The target is a toxin from the bacterial family Streptosporangiaceae, or possibly one domain of it. The site of interest spans several strands and their neighbouring helices and loops.

Target sequence: MEVHKAALKHGIAHEDVVHATRGFLIAYPLAHEDEEGPRRELRLGPDRAGNLLETIVLYLDDGRELAIHAMPMRRKYRDLLRGGSRREHV

Starting nanobody (VHH): QLQLVESGGGLVQAGGSMRLSCAASGSGITNAMGWHRQAPGKQRELVAAISYYNTFIDDSVKGRFTISRDNTKNTVYLQMNSLKVEDTAVYYCARFGSVYYGPRYWGQGTQVTVSS

The predicted pose of the binder on its target:
């Protein structure tokens, strides 16, 4: 996992960004109106101390993965971890 | 086809210990596996999770619960120590998927009852 300087601006250590993005629990594709540029993915995973981080990863054209955002996981993402009786899509 | 089979639940006195097991068959252990619990009248909540590289333990059980896995047995364990009445719930093993949103496959659940 490569880490862009922008992913460090919220005070998350480089090693914690690598740890959370490699050992993520959930990866969620970011689908939005603007399709220009690389594919974007939200990842939820713990840092080295076990604190949940939210991160954004780009899938570069050469196959590299680049972390561009990292911060403590916001409360709005807790529902994704909770899970439920959701039906599986084919 | 992936199947998750939980075992180890039951009745225990407060302060006691219990170990839950989740055996995965079919596709084996994936990127992340989790233990959730659901107490009566409450939403199902993530308690602990384990991926290839790291673990998560919810703050409500940190220092009391640990999660581990044995890849040779395709099994994930939840060790629960210093149990409290508040830990009473049905505990579910779940597989997290990188392709699907949130937990995708669930075990049948195992009841844990902590008596005072």
């Amino acid at each position: 996992m490569e880490v862009h300087k922008a992913a460090l601006k919220h005070g998350i250590a480089h090693e914690d960004v690598v740890h959370a993005t490699r050992g993520f629990l959930i990866a969620y594709p970011l689908a939005h109106e603007d399709e220009e540029g690389p594919r974007r993915e939200l990842r939820l995973g713990p840092d080295r101390a076990g604190n949940l981080l939210e991160t954004i990863v780009l899938y570069l054209d050469d196959g590299r993965e680049l972390a561009i955002h990292a911060m403590p996981m916001r409360r709005k993402y807790r529902d994704l971890l909770r899970g439920g009786s959701r039906r599986e899509h084919v | 086809q992936l199947q998750l089979v939980e075992s180890g639940g039951g009745l225990v006195q407060a302060g006691g210990s219990m170990r839950l097991s989740c055996a995965a068959s079919g596709s084996g252990i994936t990127n992340a596996m989790g233990w959730h619990r659901q107490a009566p009248g409450k939403q199902r909540e993530l308690v602990a999770a384990i991926s290839y590289y790291n673990t998560f333990i919810d703050d409500s059980v940190k220092g009391r619960f640990t999660i581990s896995r044995d890849n040779t047995k395709n099994t994930v364990y939840l060790q629960m120590n210093s149990l409290k009445v508040e830990d009473t719930a049905v505990y579910y093993c779940a597989r997290f998927g990188s392709v699907y949103y949130g937990p995708r496959y669930w075990g049948q659940g195992t009841q844990v009852t902590v008596s005072s």

Nothing here has been measured at the bench: all structures and binding outcomes are computer predictions. Each variant is built on and compared with the best design so far, called the parent sequence. Numbering runs sequentially along each chain, without an antibody scheme, and residues belong to the nanobody unless marked as the target's.

## Variant 1: F56R/S98M

Problem: The starting design has no reliable pose, so the contacts of F56 in CDR2 and S98 in CDR3 are unknown. What does F56R/S98M do?

Solution: It is predicted to bind worse and is dropped. The pose remains uncertain, leaving no contacts to explain why.

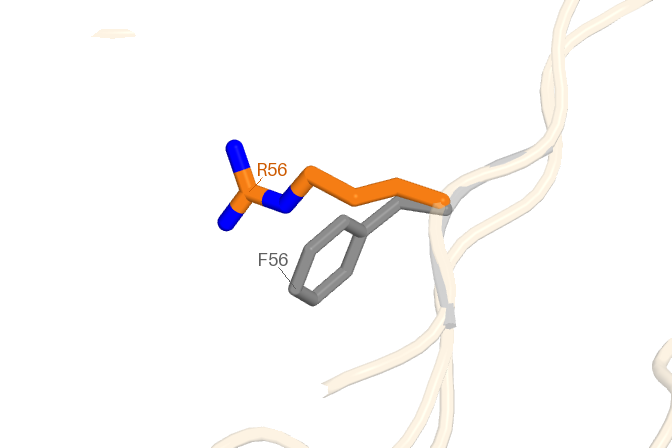
F56R, with the old binder laid onto the new pose and no target residue near enough to draw; close-ups show old side chains in gray, new ones in orange and target residues in blue. Here and below, any dashes link polar atoms that lie close in one sampled model; the text counts only contacts that most of the models share.

## Variant 2: F56Y/V99S/P103R

Problem: Still with no known contacts to go on, what happens when F56Y/V99S/P103R alters both CDR2 and CDR3?

Solution: The variant outperforms the start in silico and becomes the parent sequence. A pose emerges, with Y56 against target P46 and L52, S99 grazing target A27, and R103 lacking a stable partner. An aromatic ring plausibly suits that nonpolar patch, but no swap can be credited alone.

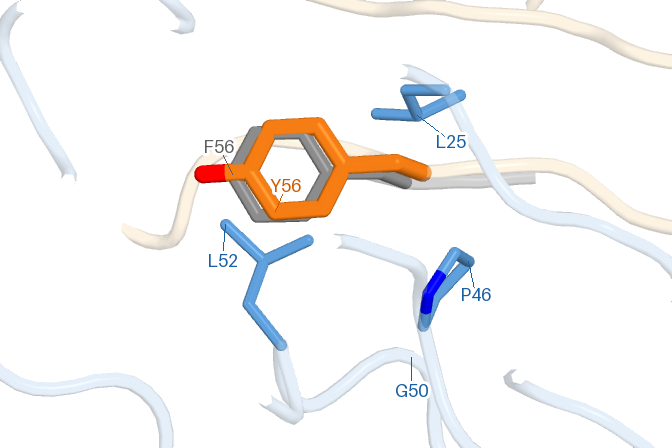
F56Y beside target L25, P46, G50 and L52.

## Variant 3: S51T

Problem: S51 in CDR2 only brushes target G23 and F24. Does the methyl group added by S51T matter?

Solution: S51T is predicted to improve binding and is kept. T51 rests on target G23, where the absence of a side chain probably leaves room for the methyl. Elsewhere, framework E45 gains a salt bridge to target R82, while N54 loses a hydrogen bond to target H19.

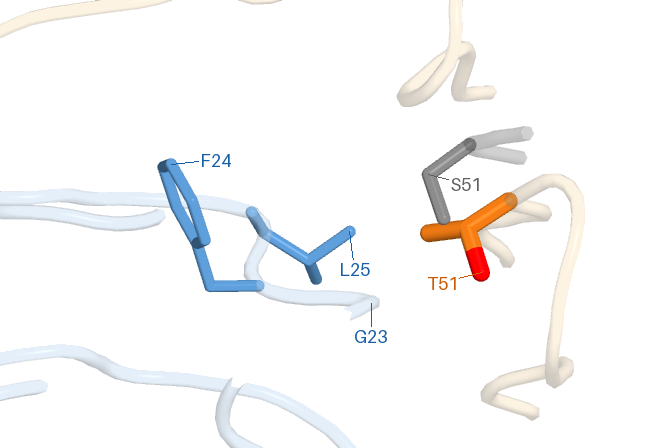
S51T with target G23, F24 and L25.

## Variant 4: S98I/R104E/Y105N

Problem: In CDR3, S98 grazes target F24, R104 hydrogen-bonds to the backbone of target L80 and L81, and Y105 has no lasting contact. How does S98I/R104E/Y105N fare?

Solution: It is predicted to bind far worse. I98 skims target F24 and A27, while E104 and N105 find no partner. The pose shifts, separating Q43 and E45 from target R82, and N54 from the backbone of target H19. Glutamate cannot donate arginine's hydrogen bonds, which may contribute.

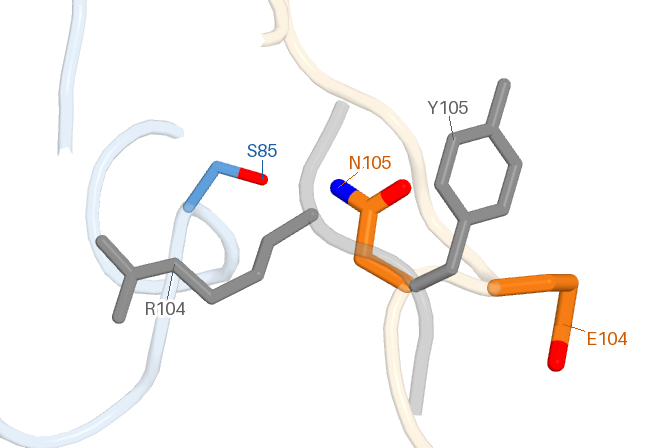
R104E/Y105N near target S85, with the old binder laid onto the new pose.

## Variant 5: T55H/G97S

Problem: T55 in CDR2 lightly touches target P46 and G50, as G97 in CDR3 does target L25. What comes of T55H/G97S?

Solution: Predicted binding is about the same, so the parent sequence stays. H55 and S97 make the same faint contacts, suggesting that their extra atoms add little to the interface.

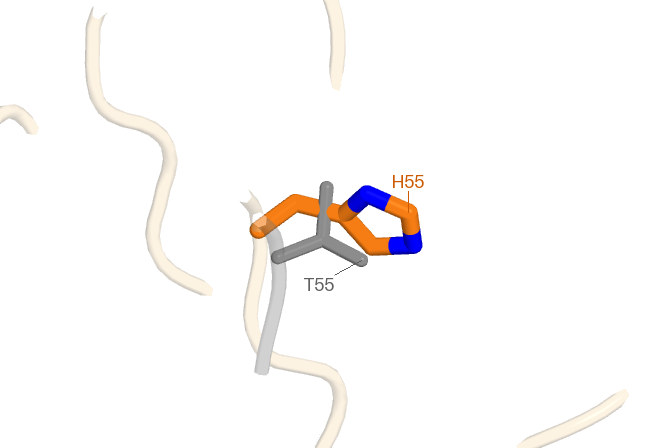
T55H, with no target residue close enough to draw.

## Variant 6: S98T/R103S

Problem: Within CDR3, S98 just reaches target F24, and R103 target H89. Does S98T/R103S change anything?

Solution: The variant roughly ties in silico and is not adopted. T98 brushes target F24 and A27, S103 has no stable contact, and E45 loses its salt bridge to target R82. The swaps could each be neutral, or could offset one another.

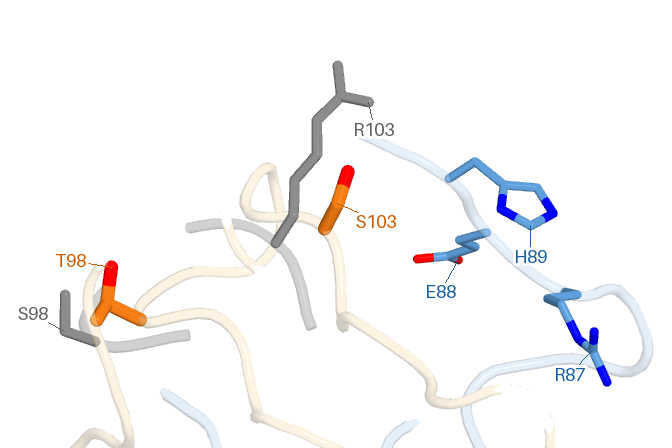
S98T/R103S with target R87, E88 and H89.

## Variant 7: G102P/R104F

Problem: G102 has no consistent partner, while R104 bonds to the backbone of target L80 and L81. What does G102P/R104F do in CDR3?

Solution: The pair is predicted to boost binding and joins the parent sequence. In a shifted pose, F104 lies against target I26 and G83, while P102 makes no steady contact. Y56 reaches target L25, and hydrogen bonds link N54 to target H19 and S99 to target E41. In exchange, Q43 leaves target R82, F96 leaves target I26, and N54 loses its bond to the backbone of target P46.

Phenylalanine may suit the nonpolar surface and proline may stiffen the loop, but their effects cannot be separated here.

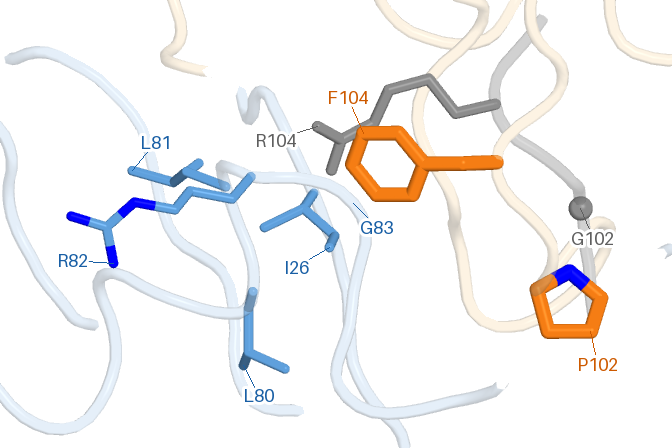
G102P/R104F with target I26, L80, L81, R82 and G83.

## Variant 8: Y53H/F96R/F104S

Problem: Y53 in CDR2 leans on target R22 and G23. In CDR3, F96 meets target L25, and F104 target I26 and G83. What follows from Y53H/F96R/F104S?

Solution: Predicted binding is sharply diminished, and no trustworthy pose remains. Trading large rings for more polar side chains probably removes hydrophobic packing, though the responsible swap is unknown.

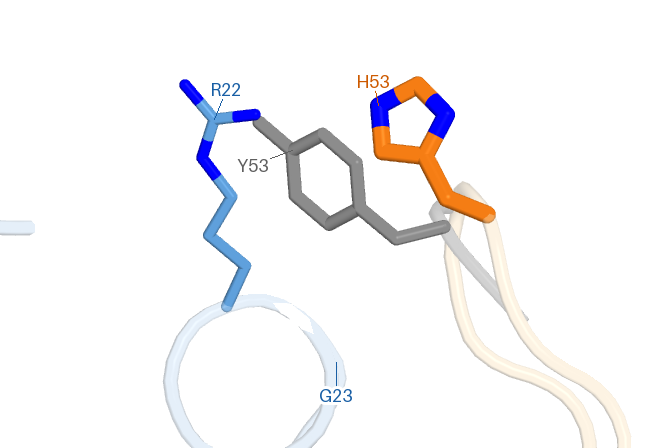
Y53H near target R22 and G23, with the variant laid onto the earlier pose.

## Variant 9: Y56V

Problem: Y56 in CDR2 covers target L25, P46 and L52. How does the smaller, branched side chain of Y56V compare?

Solution: It underperforms in silico, so tyrosine stays. V56 touches the same residues and F104 gains target L81, but N54 loses its bonds to the backbone of target H19 and G23, along with its packing on that glycine. The ring's bulk may help hold the neighbouring loop in position.

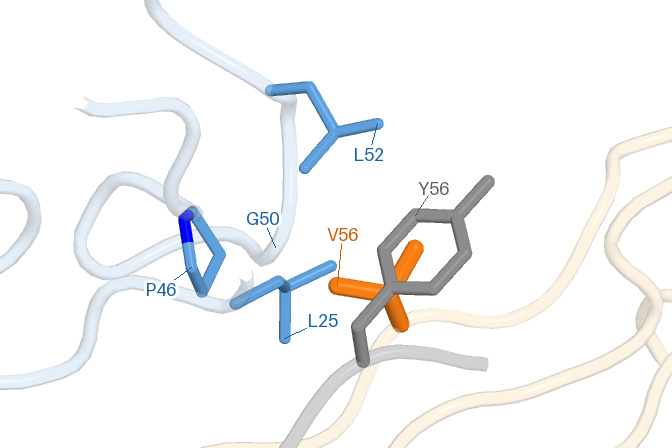
Y56V beside target L25, P46, G50 and L52.

## Variant 10: A32W/G97R

Problem: A32 in CDR1 sits against target L25, and G97 in CDR3 skims target L25, I26 and A27. What happens when A32W/G97R enlarges both?

Solution: The swaps are predicted to impair binding severely. The nanobody can no longer be placed reliably, perhaps because one or both side chains are too large to fit beside the target strand.

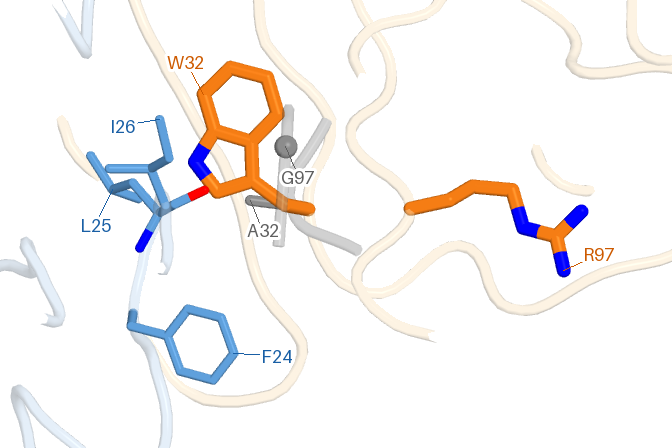
A32W/G97R by target F24, L25 and I26, with the variant laid onto the earlier pose.

## Variant 11: F96L/S98T

Problem: In CDR3, F96 rests on target L25, while S98 now grazes target A27. What is the effect of F96L/S98T?

Solution: This variant is predicted to bind better and becomes the parent sequence. L96 contacts target L25 and I26, and T98 settles onto target F24. F104 adds target L81 and R82, and Q43 regains target R82.

Leucine may fit the strand more snugly than a flat ring. S98T appeared in an earlier tie, but in a different background, so neither swap is isolated.

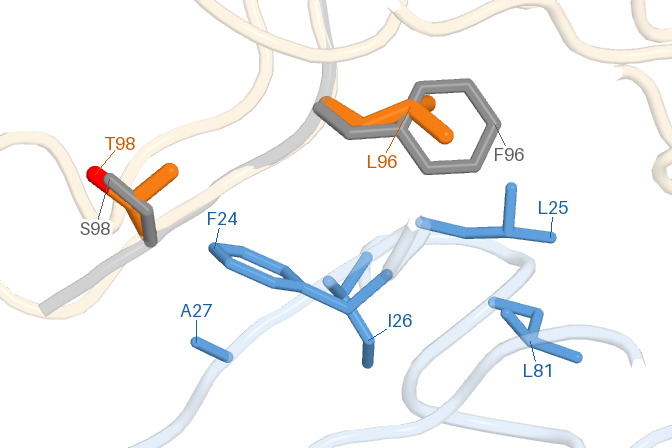
F96L/S98T with target F24, L25, I26, A27 and L81.

## Variant 12: Y100E

Problem: Y100 in CDR3 makes only glancing contact with target R39. What does Y100E do by offering that arginine a negative charge?

Solution: It underperforms by a wide margin in silico and yields no dependable pose. The faint original contact does not explain this, although tyrosine might support the loop's shape.

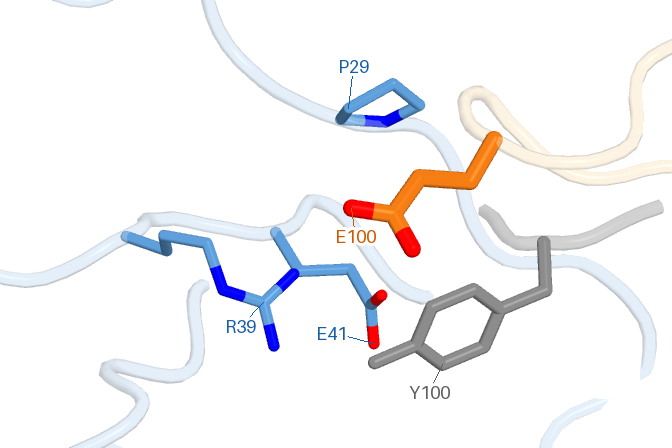
Y100E near target P29, R39 and E41, with the variant laid onto the earlier pose.

## Variant 13: S99V/F104L

Problem: S99 hydrogen-bonds to target E41, and F104 nestles among target I26, L81, R82 and G83. How does CDR3 respond to S99V/F104L?

Solution: Much worse binding is predicted, despite new contacts in a shifted pose. V99 meets target Y28 and pairs backbones with target A27, as G97 does with target L25. Y100 reaches target P29, and W106 target G83.

However, L104 merely brushes target E88, L96 leaves target I26, and the hydrogen bonds from S99 to target E41 and N54 to target H19 disappear. These losses apparently outweigh the gains.

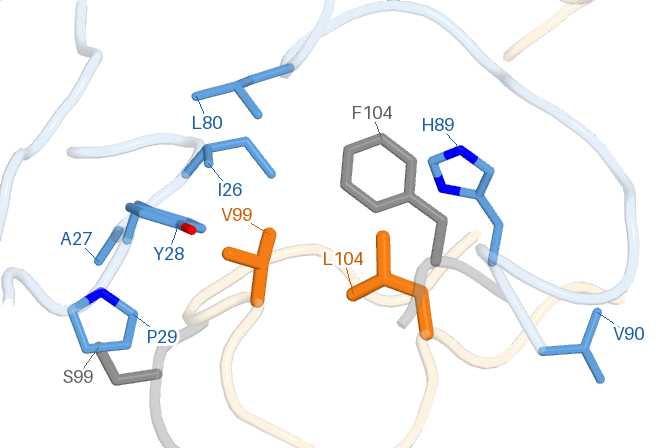
S99V/F104L with target I26, A27, Y28, P29 and L80.

## Variant 14: F104P

Problem: F104 in CDR3 spans target I26 and the target segment L81 to G83. What does F104P do by itself?

Solution: The swap is predicted to diminish binding. P104 retains only target G83. H36 gains packing with target R82 and P102 with target Y28, but L46 loses it with target L81, N54 with target P46, and T98 with target F24. Proline seems too compact to cover this patch and may also reshape the loop.

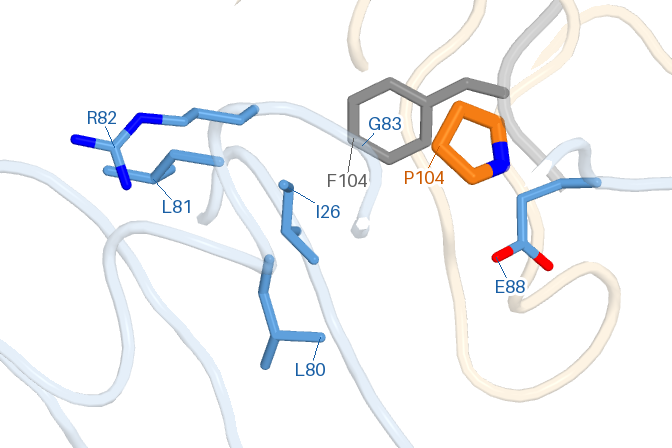
F104P with target I26, L80 to G83, and E88.

## Variant 15: T51A/N54G/Y56F

Problem: In CDR2, T51 touches target G23, and Y56 target L25, P46 and L52. N54 hydrogen-bonds to target H19 and G23 and lies against target P46. What comes of trimming them with T51A/N54G/Y56F?

Solution: The variant underperforms the parent sequence in silico. A51 keeps its contact, but G54 only grazes target H19 and G23, and F56 misses target P46. Losing asparagine's hydrogen bonds is a plausible cause, though any of the swaps could contribute.

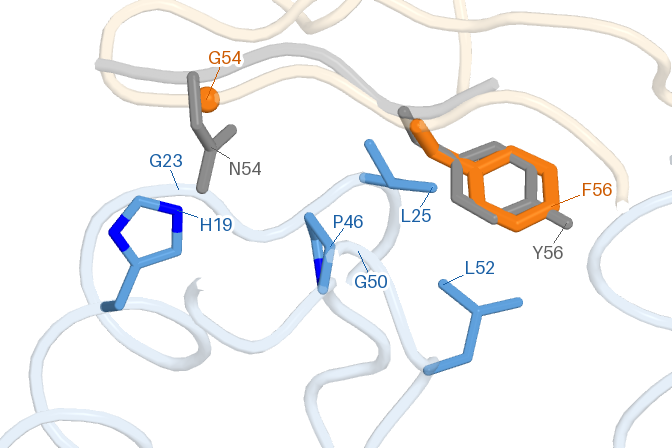
N54G/Y56F with target H19, G23, L25, P46, G50 and L52.

## Variant 16: N54L/T98E

Problem: N54 in CDR2 bonds to target H19 and G23, while T98 in CDR3 rests on target F24. Where does N54L/T98E lead?

Solution: It is predicted to impair binding. L54 touches target H19, P46, D47 and R48, and E98 only skims target F24 and A27. At target R82, H36 gains packing and Q43 a hydrogen bond, but E45 loses its packing and salt bridge. L96 also leaves target I26. Leucine is close to asparagine in size, so the missing amide may be part of the cost.

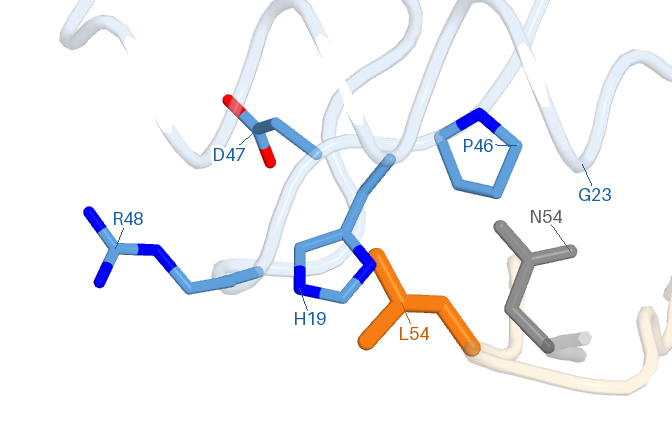
N54L among target H19, G23, P46, D47 and R48.

## Variant 17: G97D

Problem: The backbone of G97 in CDR3 hydrogen-bonds to that of target A27. What happens when G97D adds a side chain?

Solution: The variant is predicted to bind far worse, with no credible pose. Backbone pairing brings the chains close, probably leaving little room or water for a charged group. That fits the earlier variants, in which serine was tolerated and arginine accompanied a steep decline.

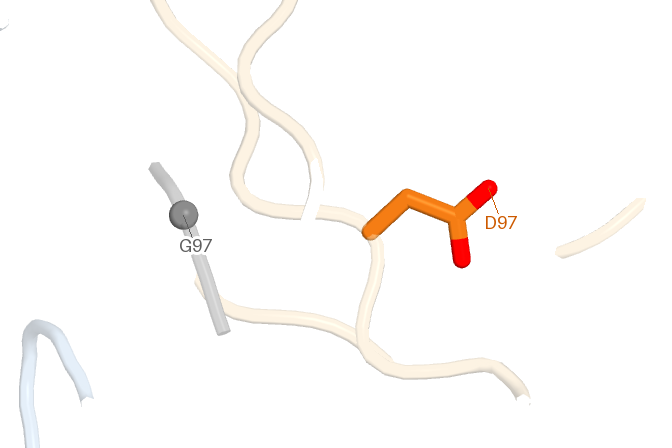
G97D laid onto the earlier pose, with no target residue near enough to draw.

## Variant 18: T51Y/Y53Q/S99Y

Problem: In CDR2, T51 contacts target G23, and Y53 target R22 and G23. S99 in CDR3 bonds to target E41. How does T51Y/Y53Q/S99Y perform?

Solution: It greatly underperforms in silico, and the nanobody moves. Y51 lands on target L52 and M73, Q53 has no stable partner, and Y99 meets target P72 while pairing backbones with target M73. Q43 and E45 lose their hold on target R82, and A49 on target L25. The new tyrosines may be too bulky for the previous arrangement.

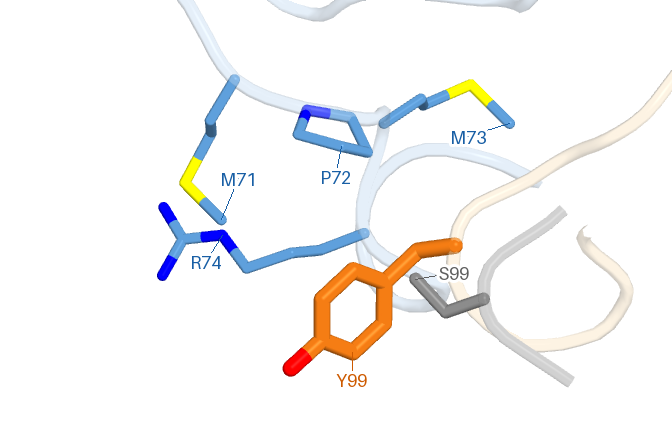
S99Y by target M71, P72, M73 and R74, with the old binder laid onto the new pose.

## The resulting design

Variant 11 is the overall best, carrying S51T/F56Y/F96L/S98T/V99S/G102P/P103R/R104F. It is predicted to bind far better than the start, with a confidently modelled interface.

Final sequence: QLQLVESGGGLVQAGGSMRLSCAASGSGITNAMGWHRQAPGKQRELVAAITYYNTYIDDSVKGRFTISRDNTKNTVYLQMNSLKVEDTAVYYCARLGTSYYPRFYWGQGTQVTVSS

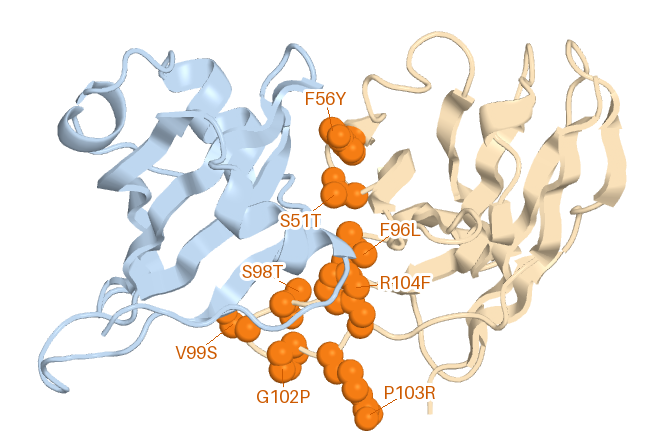
The final complex, with the target in pale blue, the nanobody in pale orange and side chains that differ from the start as orange spheres.

## What this target wants

The predictions favor close, mostly nonpolar packing along target F24 to I26, supplied by A32, A49, L96 and T98. They also favor aromatic rings on either side: Y56 over target L25, P46 and L52, and F104 between target I26 and L81 to G83. Single swaps to a smaller residue at either ring lower predicted binding.

Around target G23, the favored arrangement has compact T51, aromatic Y53 and the hydrogen-bonding amide of N54, which also engages target H19. Small, polar S99 pairs with target E41. The evidence for positions 53, 54, 96, 98 and 99 comes only from combined swaps, so it is less certain.

The framework joins the modelled interface too, although it is never varied. H36 and L46 meet target L81, while Q43, W106 and the salt-bridging E45 surround target R82.

Finally, the predictions favor keeping position 97 tiny and uncharged for backbone pairing with target A27, and retaining Y100 despite its faint contact. They argue against crowding the target strand, placing acids at 97 or 100, and giving up the aromatic anchors for contacts elsewhere.